# Tuning a nanobody against FliW

The target was the flagellar assembly factor FliW from Nitrosomonadales.

Target sequence: MAETKLNTRFGELSIDSSKIITFPKGIPGFENYTRWTLFHELNEKGEPVSGVVIHLQSLDDENVSLPLTEPNLFGFNFELVLTDSEVADLKLESSHDILVLTTLSAKNAAQGAAPLLPEDMYTNISAPILINIKSRIGMQKILVGKKDSKVVFRTTIEV

Starting nanobody, numbered sequentially along the chain: AVQLQASGGGFVQPGGSLRLSCAASGFTDSINTMGWFRQAPGKEREFVSYIHWRIDIAYYEDSVKGRFTISRDNSKNTVYLQMNSLRAEDTATYYCAAGAIFGRSLSYYRYWGQGTQVTVSS

The two are predicted to dock like this:
């Protein structure tokens, strides 16, 4: 397998070419950054730092990454209506191929501490990151003011 | 309800290989992570590996890294553990598990299989 090494803010990251996700239009604020990958931050002992944070790392700028999470950890599930253009852009063949992730920010602004639990974080449900897991193509969809998009809130999962 | 069935255990000589399978039924949108744990007699259950269900991210305990490979087949709702270069210390009951939060803590995994026995002996 072909691997690329990247010197990120989280240390050196070895990236398998099969794990690269293409954002053909980039992400708002990073429109020129089209190659990204997902990873978990590891501590110095090689152990995961967080059970909820997934970093979206740019391959076009090693200093750029976005902290993401699975929105179901915050009790949110999405029922999205995609336009024909969005379906074509993602090369989407089935709704089951869509991965939905949301950006994170910490409720506590303390420097140097990564949140480990959902209750320490806010997640932005207005602008989900959408990834077709088959084509490995992604986009960020802005939901504000759109009639054809819905966010469904669910309670926590019953035990 | 989510149900997990682990299989593929057996007896093998040191240096041998086994492939474990974990078939899931009742799988829900709330599951983000599948993992393998093991428990030797008289010891605590310990983390082996996890894999994200929708993302190509996997993590391994140091003692198995390079020898074990976790993989998934989403069309079959199945997770696999390919175990190579097996050693006597790998002898244990192997359990598959599923949860929402990824990591090595047992508390992150709500659903557990019954386990499959792996015995590595001359």
């Amino acid at each position: 397998m072909a691997e690329t090494k990247l010197n990120t803010r989280f240390g050196e990251l070895s990236i398998d070419s099969s794990k690269i996700i293409t954002f053909p239009k980039g992400i708002p604020g990073f429109e020129n950054y089209t190659r990204w990958t997902l990873f978990h931050e590891l501590n110095e002992k090689g152990e995961p730092v967080s059970g909820v944070v997934i970093h979206l790392q740019s391959l076009d700028d090693e200093n750029v990454s976005l902290p993401l999470t699975e929105p179901n950890l915050f009790g949110f599930n999405f029922e999205l209506v995609l336009t024909d253009s969005e379906v074509a852009d993602l090369k989407l063949e089935s709704s089951h191929d869509i991965l939905v992730l949301t950006t994170l920010s910490a409720k506590n602004a303390a420097q140097g501490a990564a949140p480990l639990l959902p209750e320490d974080m806010y997640t932005n449900i207005s602008a989900p990151i959408l990834i077709n897991i088959k084509s490995r193509i992604g986009m960020q969809k802005i939901l504000v003011g759109k009639k054809d998009s819905k966010v469904v809130f669910r309670t926590t999962i019953e035990v | 309800a989510v149900q997990l069935q682990a299989s593929g255990g057996g007896f093998v000589q040191p240096g041998g290989s086994l492939r474990l399978s974990c078939a899931a039924s009742g799988f829900t949108d709330s599951i983000n992570t599948m993992g393998w744990f093991r428990q030797a007699p008289g010891k605590e259950r310990e983390f082996v590996s996890y894999i994200h269900w929708r993302i190509d991210i996997a993590y391994y305990e140091d003692s198995v890294k390079g020898r074990f490979t976790i993989s998934r087949d989403n069309s079959k709702n199945t997770v696999y553990l390919q175990m190579n270069s097996l050693r006597a210390e790998d002898t244990a009951t192997y359990y598959c598990a599923a949860g929402a939060i990824f990591g090595r803590s047992l508390s992150y995994y709500r659903y557990w299989g019954q386990g499959t026995q792996v015995t590595v002996s001359s």

Every structure and binding outcome described here was predicted by computer, and none was measured.

## The far end of CDR3

The first variant carried R110K, in the nanobody's third binding loop, CDR3. The original arginine had no consistent contact with FliW.

The variant was predicted to bind about as well as the starting design, which remained the template, the best design so far and the base for the next change. The lysine only grazed the target's E158. Exchanging one positive side chain for another at the fringe of the interface probably altered little.

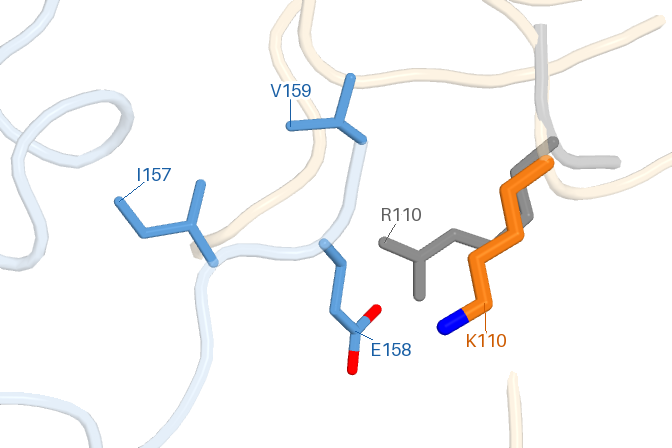
R110K near target residues I157, E158 and V159, with the old side chain in gray, the new one in orange and the target's residues in blue. The close-ups each come from a single predicted structure, whose polar contacts are dashed; a bond that most other predictions lack is treated as absent in the text.

## CDR2 and the strands around FliW's L38 and L99

I57T changed a CDR2 isoleucine that rested against L38, F39 and H40 of FliW.

This variant underperformed badly in silico and was dropped. It could not be placed reliably on the target, so there were no new contacts to read. Threonine is branched like isoleucine but smaller and more polar, which suggests that this patch needed a fuller hydrocarbon side chain.

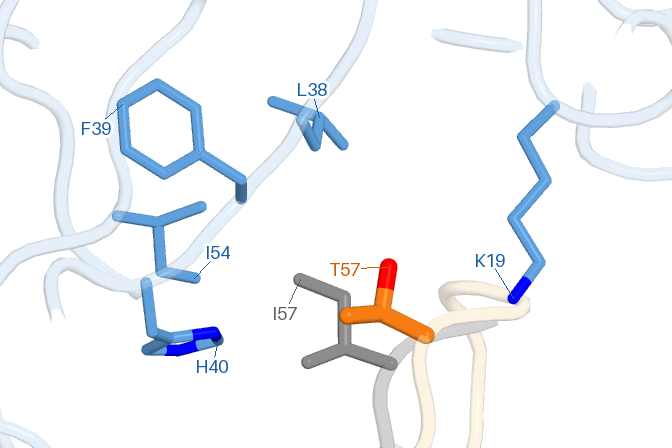
I57T with the target's K19, L38, F39, H40 and I54.

R54F put an aromatic ring in place of a nanobody arginine that formed a salt bridge with the target's E70 and lay against its L99.

Predicted binding was far weaker, and the template kept its arginine. No dependable model of the complex emerged. Phenylalanine could in principle cover a leucine, but its side chain has no charge or hydrogen-bond donors, so the loss of arginine's polar tip is a plausible cause.

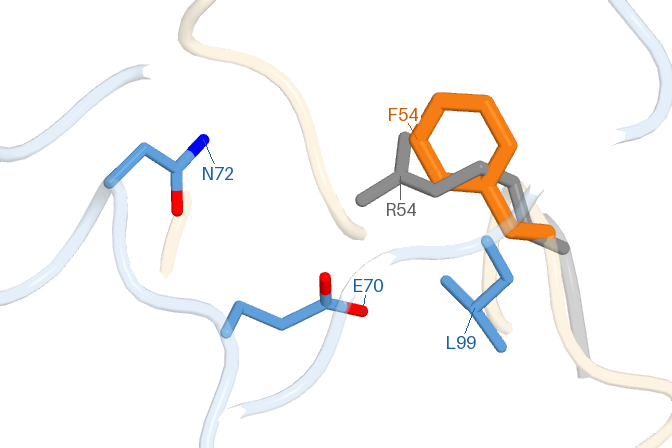
R54F beside E70, N72 and L99 of the target.

Next door, I55A shortened an isoleucine that sat against FliW's L38, I54 and L99.

The change was computed to be favorable, and this variant became the template. Alanine only brushed L38 and L99, but its neighbors gained contacts: the nanobody's R54 reached target I133, D56 formed a salt bridge with target K19, and Y59 settled against target H40. A salt bridge between nanobody R104 and target E47 disappeared. Although isoleucine suited the hydrophobic surface chemically, its bulk may have kept the rest of CDR2 from seating well.

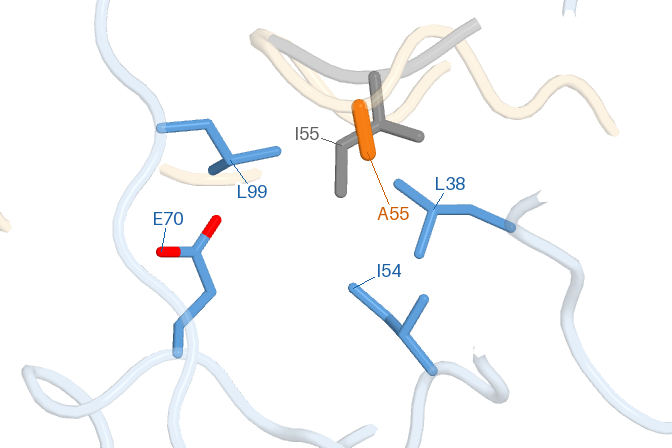
I55A among the target's L38, I54, E70 and L99.

## CDR3 and the FliW loop around G51

F102R replaced a CDR3 phenylalanine that touched the target's H40 and the stretch from S50 to I54. Its backbone also formed a hydrogen bond with the backbone of target G51.

Predicted binding was essentially unchanged, so F102 stayed. Arginine kept both the contact and the backbone bond with G51, and replaced the ring's other contacts with hydrogen bonds to the backbone of S50 and V53. Elsewhere, nanobody I101 met target V52 and R104 regained its salt bridge to target E47, while R54 lost its bridge to target E70. The gains and losses appear to have balanced.

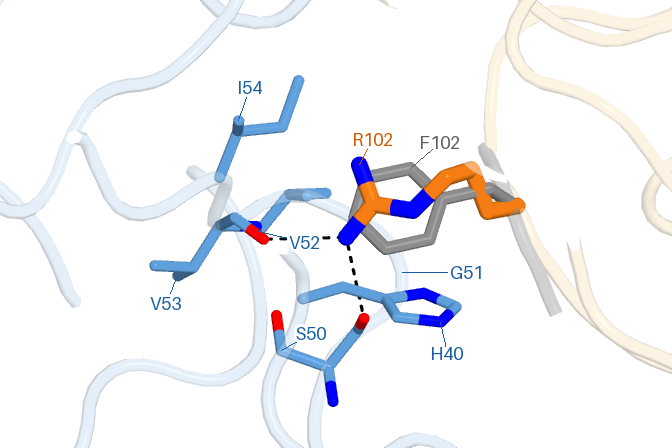
F102R against the target's H40 and residues S50 to I54.

Further along CDR3, S107R changed a serine that had no regular partner on FliW.

The variant did neither better nor worse in silico and was not kept. Arginine found no lasting contact either, so its extra length and charge probably stayed outside the interface.

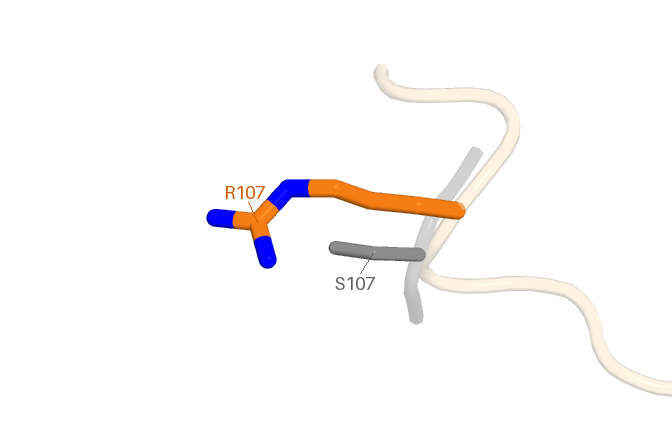
S107R, with no target residue close enough to be drawn.

## CDR1 and FliW's E70 and N72

N32S shortened a CDR1 asparagine that leaned on the target's E70 and hydrogen-bonded to its N72.

This variant was predicted to bind more tightly, and the template now carried N32S/I55A. Serine hydrogen-bonded directly to E70. The nanobody's R54 gave up its salt bridge with that glutamate and bonded to the backbone of target H96 and I98, while D56 lost its salt bridge to target K19. One reading is that a small hydroxyl group satisfied E70 and let the arginine take up a better position.

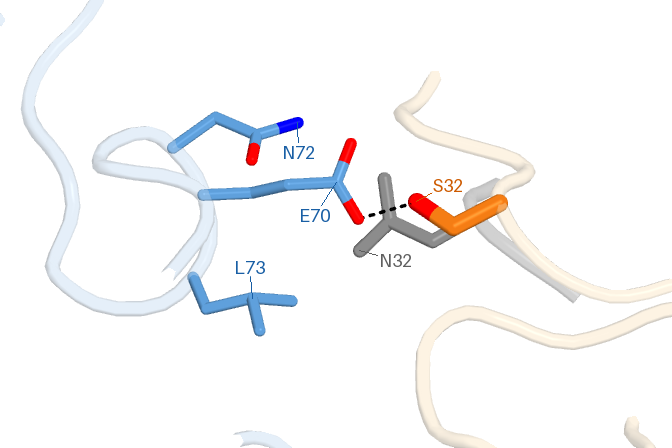
N32S with the target's E70, N72 and L73.

D29F introduced a large aromatic side chain into CDR1. The aspartate's backbone had bonded to target N72 in the starting design, but in the current template it held no persistent contact.

The change was computed to be strongly unfavorable and was discarded. The variant had no trustworthy bound arrangement, and the contacts do not explain why. A hydrophobic ring at a probably exposed site might have disturbed the shape of the loop.

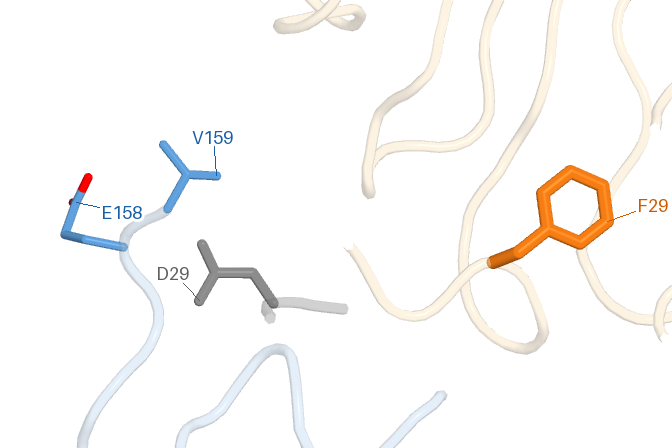
D29F laid onto the earlier design's pose, with the target's E158 and V159.

## The base of CDR2 and the middle of CDR3

Y50H altered a nanobody tyrosine that hydrogen-bonded to FliW's H40 and pressed against both H40 and P48.

The histidine variant was predicted to bind much worse, so Y50 remained. Its position on FliW was too uncertain for contacts to be assigned. Histidine is also aromatic and can form hydrogen bonds, but it is shorter and probably could not match the reach of tyrosine's hydroxyl.

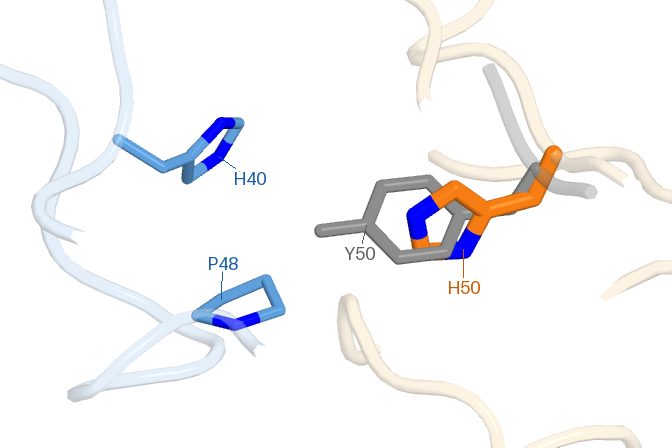
Y50H next to H40 and P48 of the target.

G103S added a small side chain to a CDR3 glycine that made no sustained contact with the target.

It outperformed the template in silico and was carried forward, giving N32S/I55A/G103S. The serine did not engage FliW either. In fact, nanobody Y50 lost touch with target P48, and F102 with target S50 and V52, so the contacts do not account for the gain. Serine allows fewer backbone shapes than glycine and may have steadied the loop.

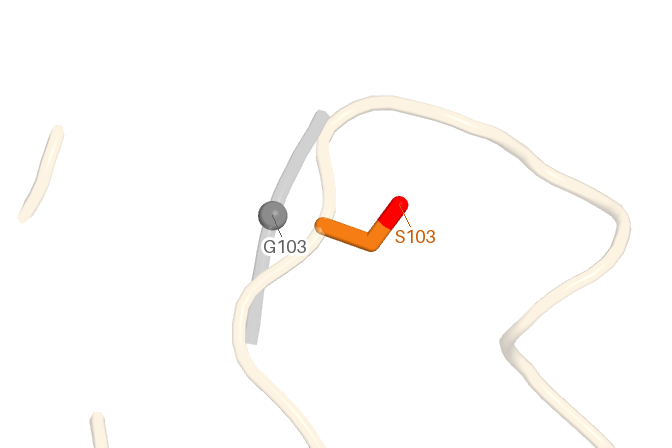
G103S, with no target residue near enough to appear.

## CDR2 and the backbone of FliW's H96 and I98

R54L changed the CDR2 arginine in its new setting, where it hydrogen-bonded to the backbone of target H96 and I98 and lay along L99 and I133.

The variant was predicted to bind more weakly and was set aside. Leucine preserved the contacts with L99 and I133 but not the hydrogen bonds, and the nanobody's framework residue N74 lost its contact with I133. Hydrophobic contact therefore seems to have been only part of the arginine's contribution.

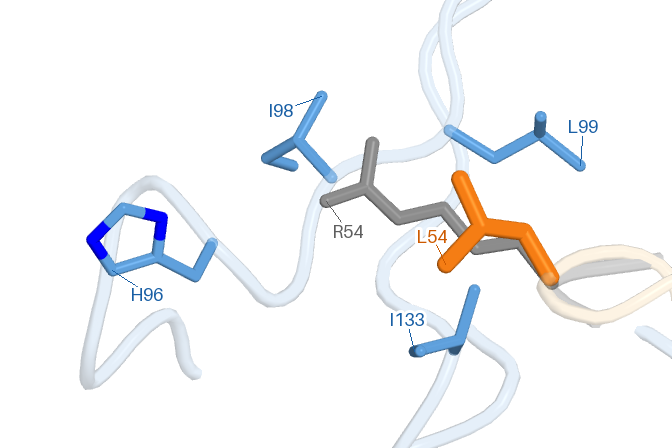
R54L with the target's H96, I98, L99 and I133.

R54I placed isoleucine at the same nanobody position, again replacing the arginine that linked the target's H96 and I98 backbone with L99 and I133.

Here the computed effect was very unfavorable, and R54 stayed. The prediction did not settle on a credible complex. Like leucine and phenylalanine, isoleucine lacks a polar tip, and its branching close to the backbone may have made it a more awkward fit than leucine.

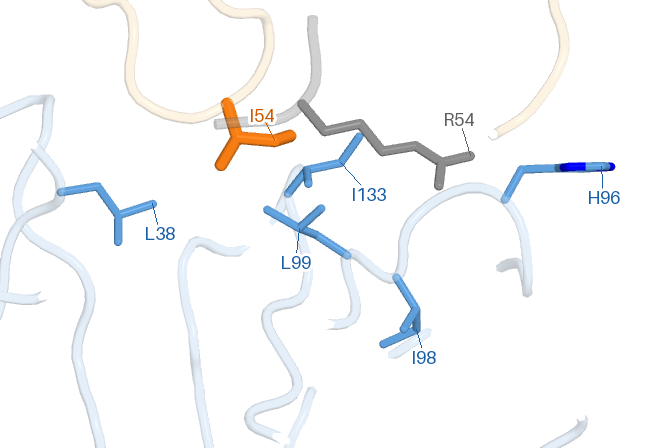
R54I among the target's L38, H96, I98, L99 and I133.

## CDR3 between FliW's H40 and G51

F102R was then made on the template that included N32S and G103S. The nanobody's phenylalanine now touched target H40, G51 and I54, and still shared a backbone hydrogen bond with G51.

In silico the variant was level with the template, which kept F102. Arginine held on to G51 and added hydrogen bonds to the backbone of G51 and V53. Nanobody Y50 regained target P48, and H52 came to rest against target E70. As before, polar bonds seem to have compensated for the lost ring.

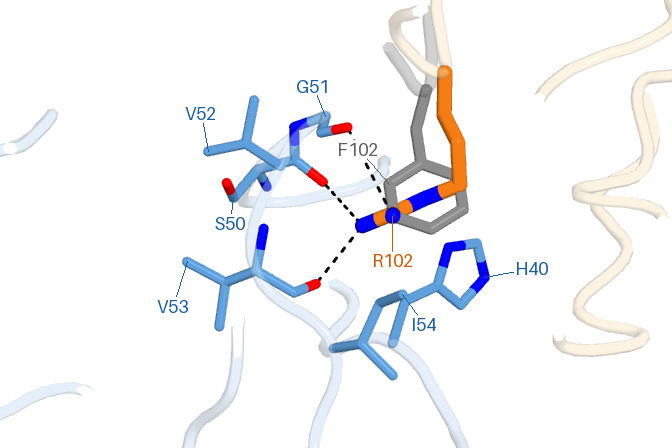
F102R on the later template, with the target's H40 and S50 to I54.

F102N put a short polar residue in place of the same ring, with its contacts to target H40, G51 and I54.

This variant underperformed by a wide margin in silico and was not retained. Asparagine still touched H40 and G51, kept the backbone pairing and added a hydrogen bond to the G51 backbone, but it did not reach I54. Nanobody Y50 regained target P48, while Y59 lost target H40 and N74 lost target I133. Arginine had also missed I54 without penalty, so that loss alone cannot explain the result. More likely, the site needed a large side chain, either to cover the target loop or to reach along it to V53.

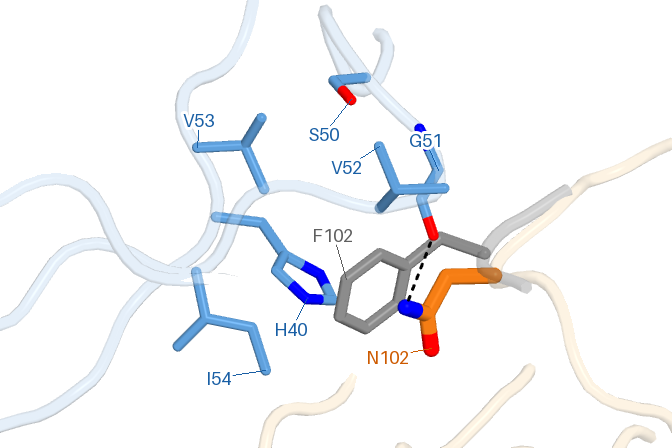
F102N beside the target's H40 and residues S50 to I54.

## CDR1 and CDR2 around FliW's N72 and E70

D29Q replaced the CDR1 aspartate, whose backbone was once again hydrogen-bonded to target N72 in this template.

The change was computed to be roughly neutral and was not adopted. Glutamine made the same bond, as might be expected of an interaction that uses the main chain. Taken with D29F, this suggests that the negative charge was dispensable, but that a polar residue suited the position better than a bulky ring.

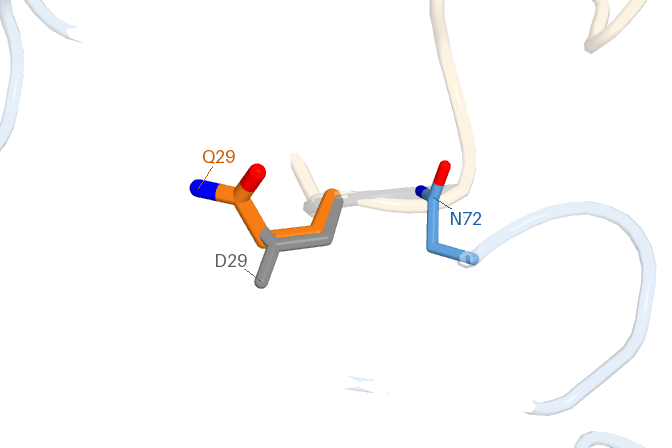
D29Q with the target's N72.

H52Y enlarged a CDR2 histidine that sat against FliW's I54 and hydrogen-bonded to its E70.

The tyrosine variant was predicted to bind far more weakly, and H52 was kept. Tyrosine retained the bond to E70 and contacted target H40, I54 and E70, while nanobody Y50 and F102 regained target P48 and V52, respectively. However, nanobody R54 lost its bond to the target's H96 backbone, I57 lost target I54, and N74 lost target I133. The larger ring may have made its own contacts at the cost of pushing its neighbors out of place.

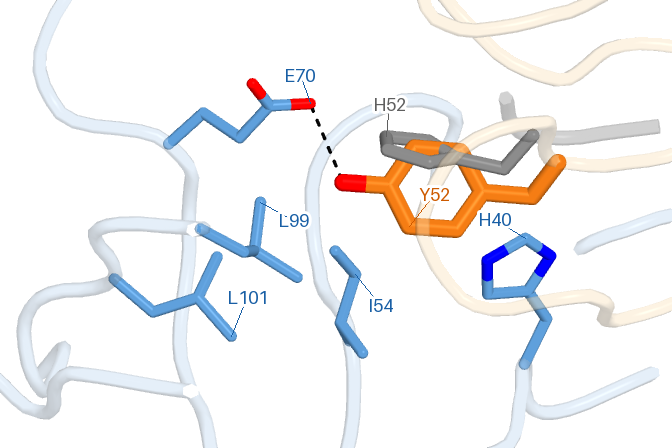
H52Y among the target's H40, I54, E70, L99 and L101.

## The whole interface

The best design overall carried N32S/I55A/G103S. It was predicted to bind far better than the starting nanobody, and its interface was modelled with confidence.

Final sequence: AVQLQASGGGFVQPGGSLRLSCAASGFTDSISTMGWFRQAPGKEREFVSYIHWRADIAYYEDSVKGRFTISRDNSKNTVYLQMNSLRAEDTATYYCAAGAIFSRSLSYYRYWGQGTQVTVSS

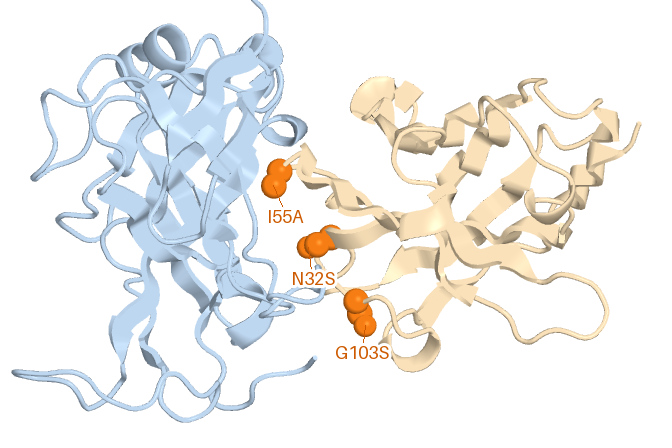
The final complex, with FliW in pale blue, the nanobody in pale orange and the side chains that differ from the start as orange spheres.

In the predictions, CDR2 carried most of the interface. They favored tyrosine at nanobody position 50 to reach target H40, histidine at 52 between target I54 and E70, and hydrophobic isoleucine at 57 over target L38 and F39. At nanobody position 54 they favored arginine, which could both lie on the target's L99 and I133 and bond to the nearby backbone. The nanobody's D56 ended in a salt bridge with target K19, and Y59 lay across the target's H40, L42 and G46 to P48, although neither was varied.

In CDR3, the models favored a large residue at 102, with phenylalanine and arginine doing about equally well against the target's G51 loop. Small residues were preferred at other sites: alanine at 55, serine at 32 to bond with target E70, and serine over glycine at 103, for reasons the contacts left unclear. Nanobody positions 107 and 110 were indifferent to the changes tried.

For a binder to this face of FliW, the predictions argued against hydrophobic replacements for R54, smaller and more polar residues at 50, 57 or 102, and bulkier aromatic side chains at 29 or 52. They favored keeping the main anchors intact and giving them room with small neighbors.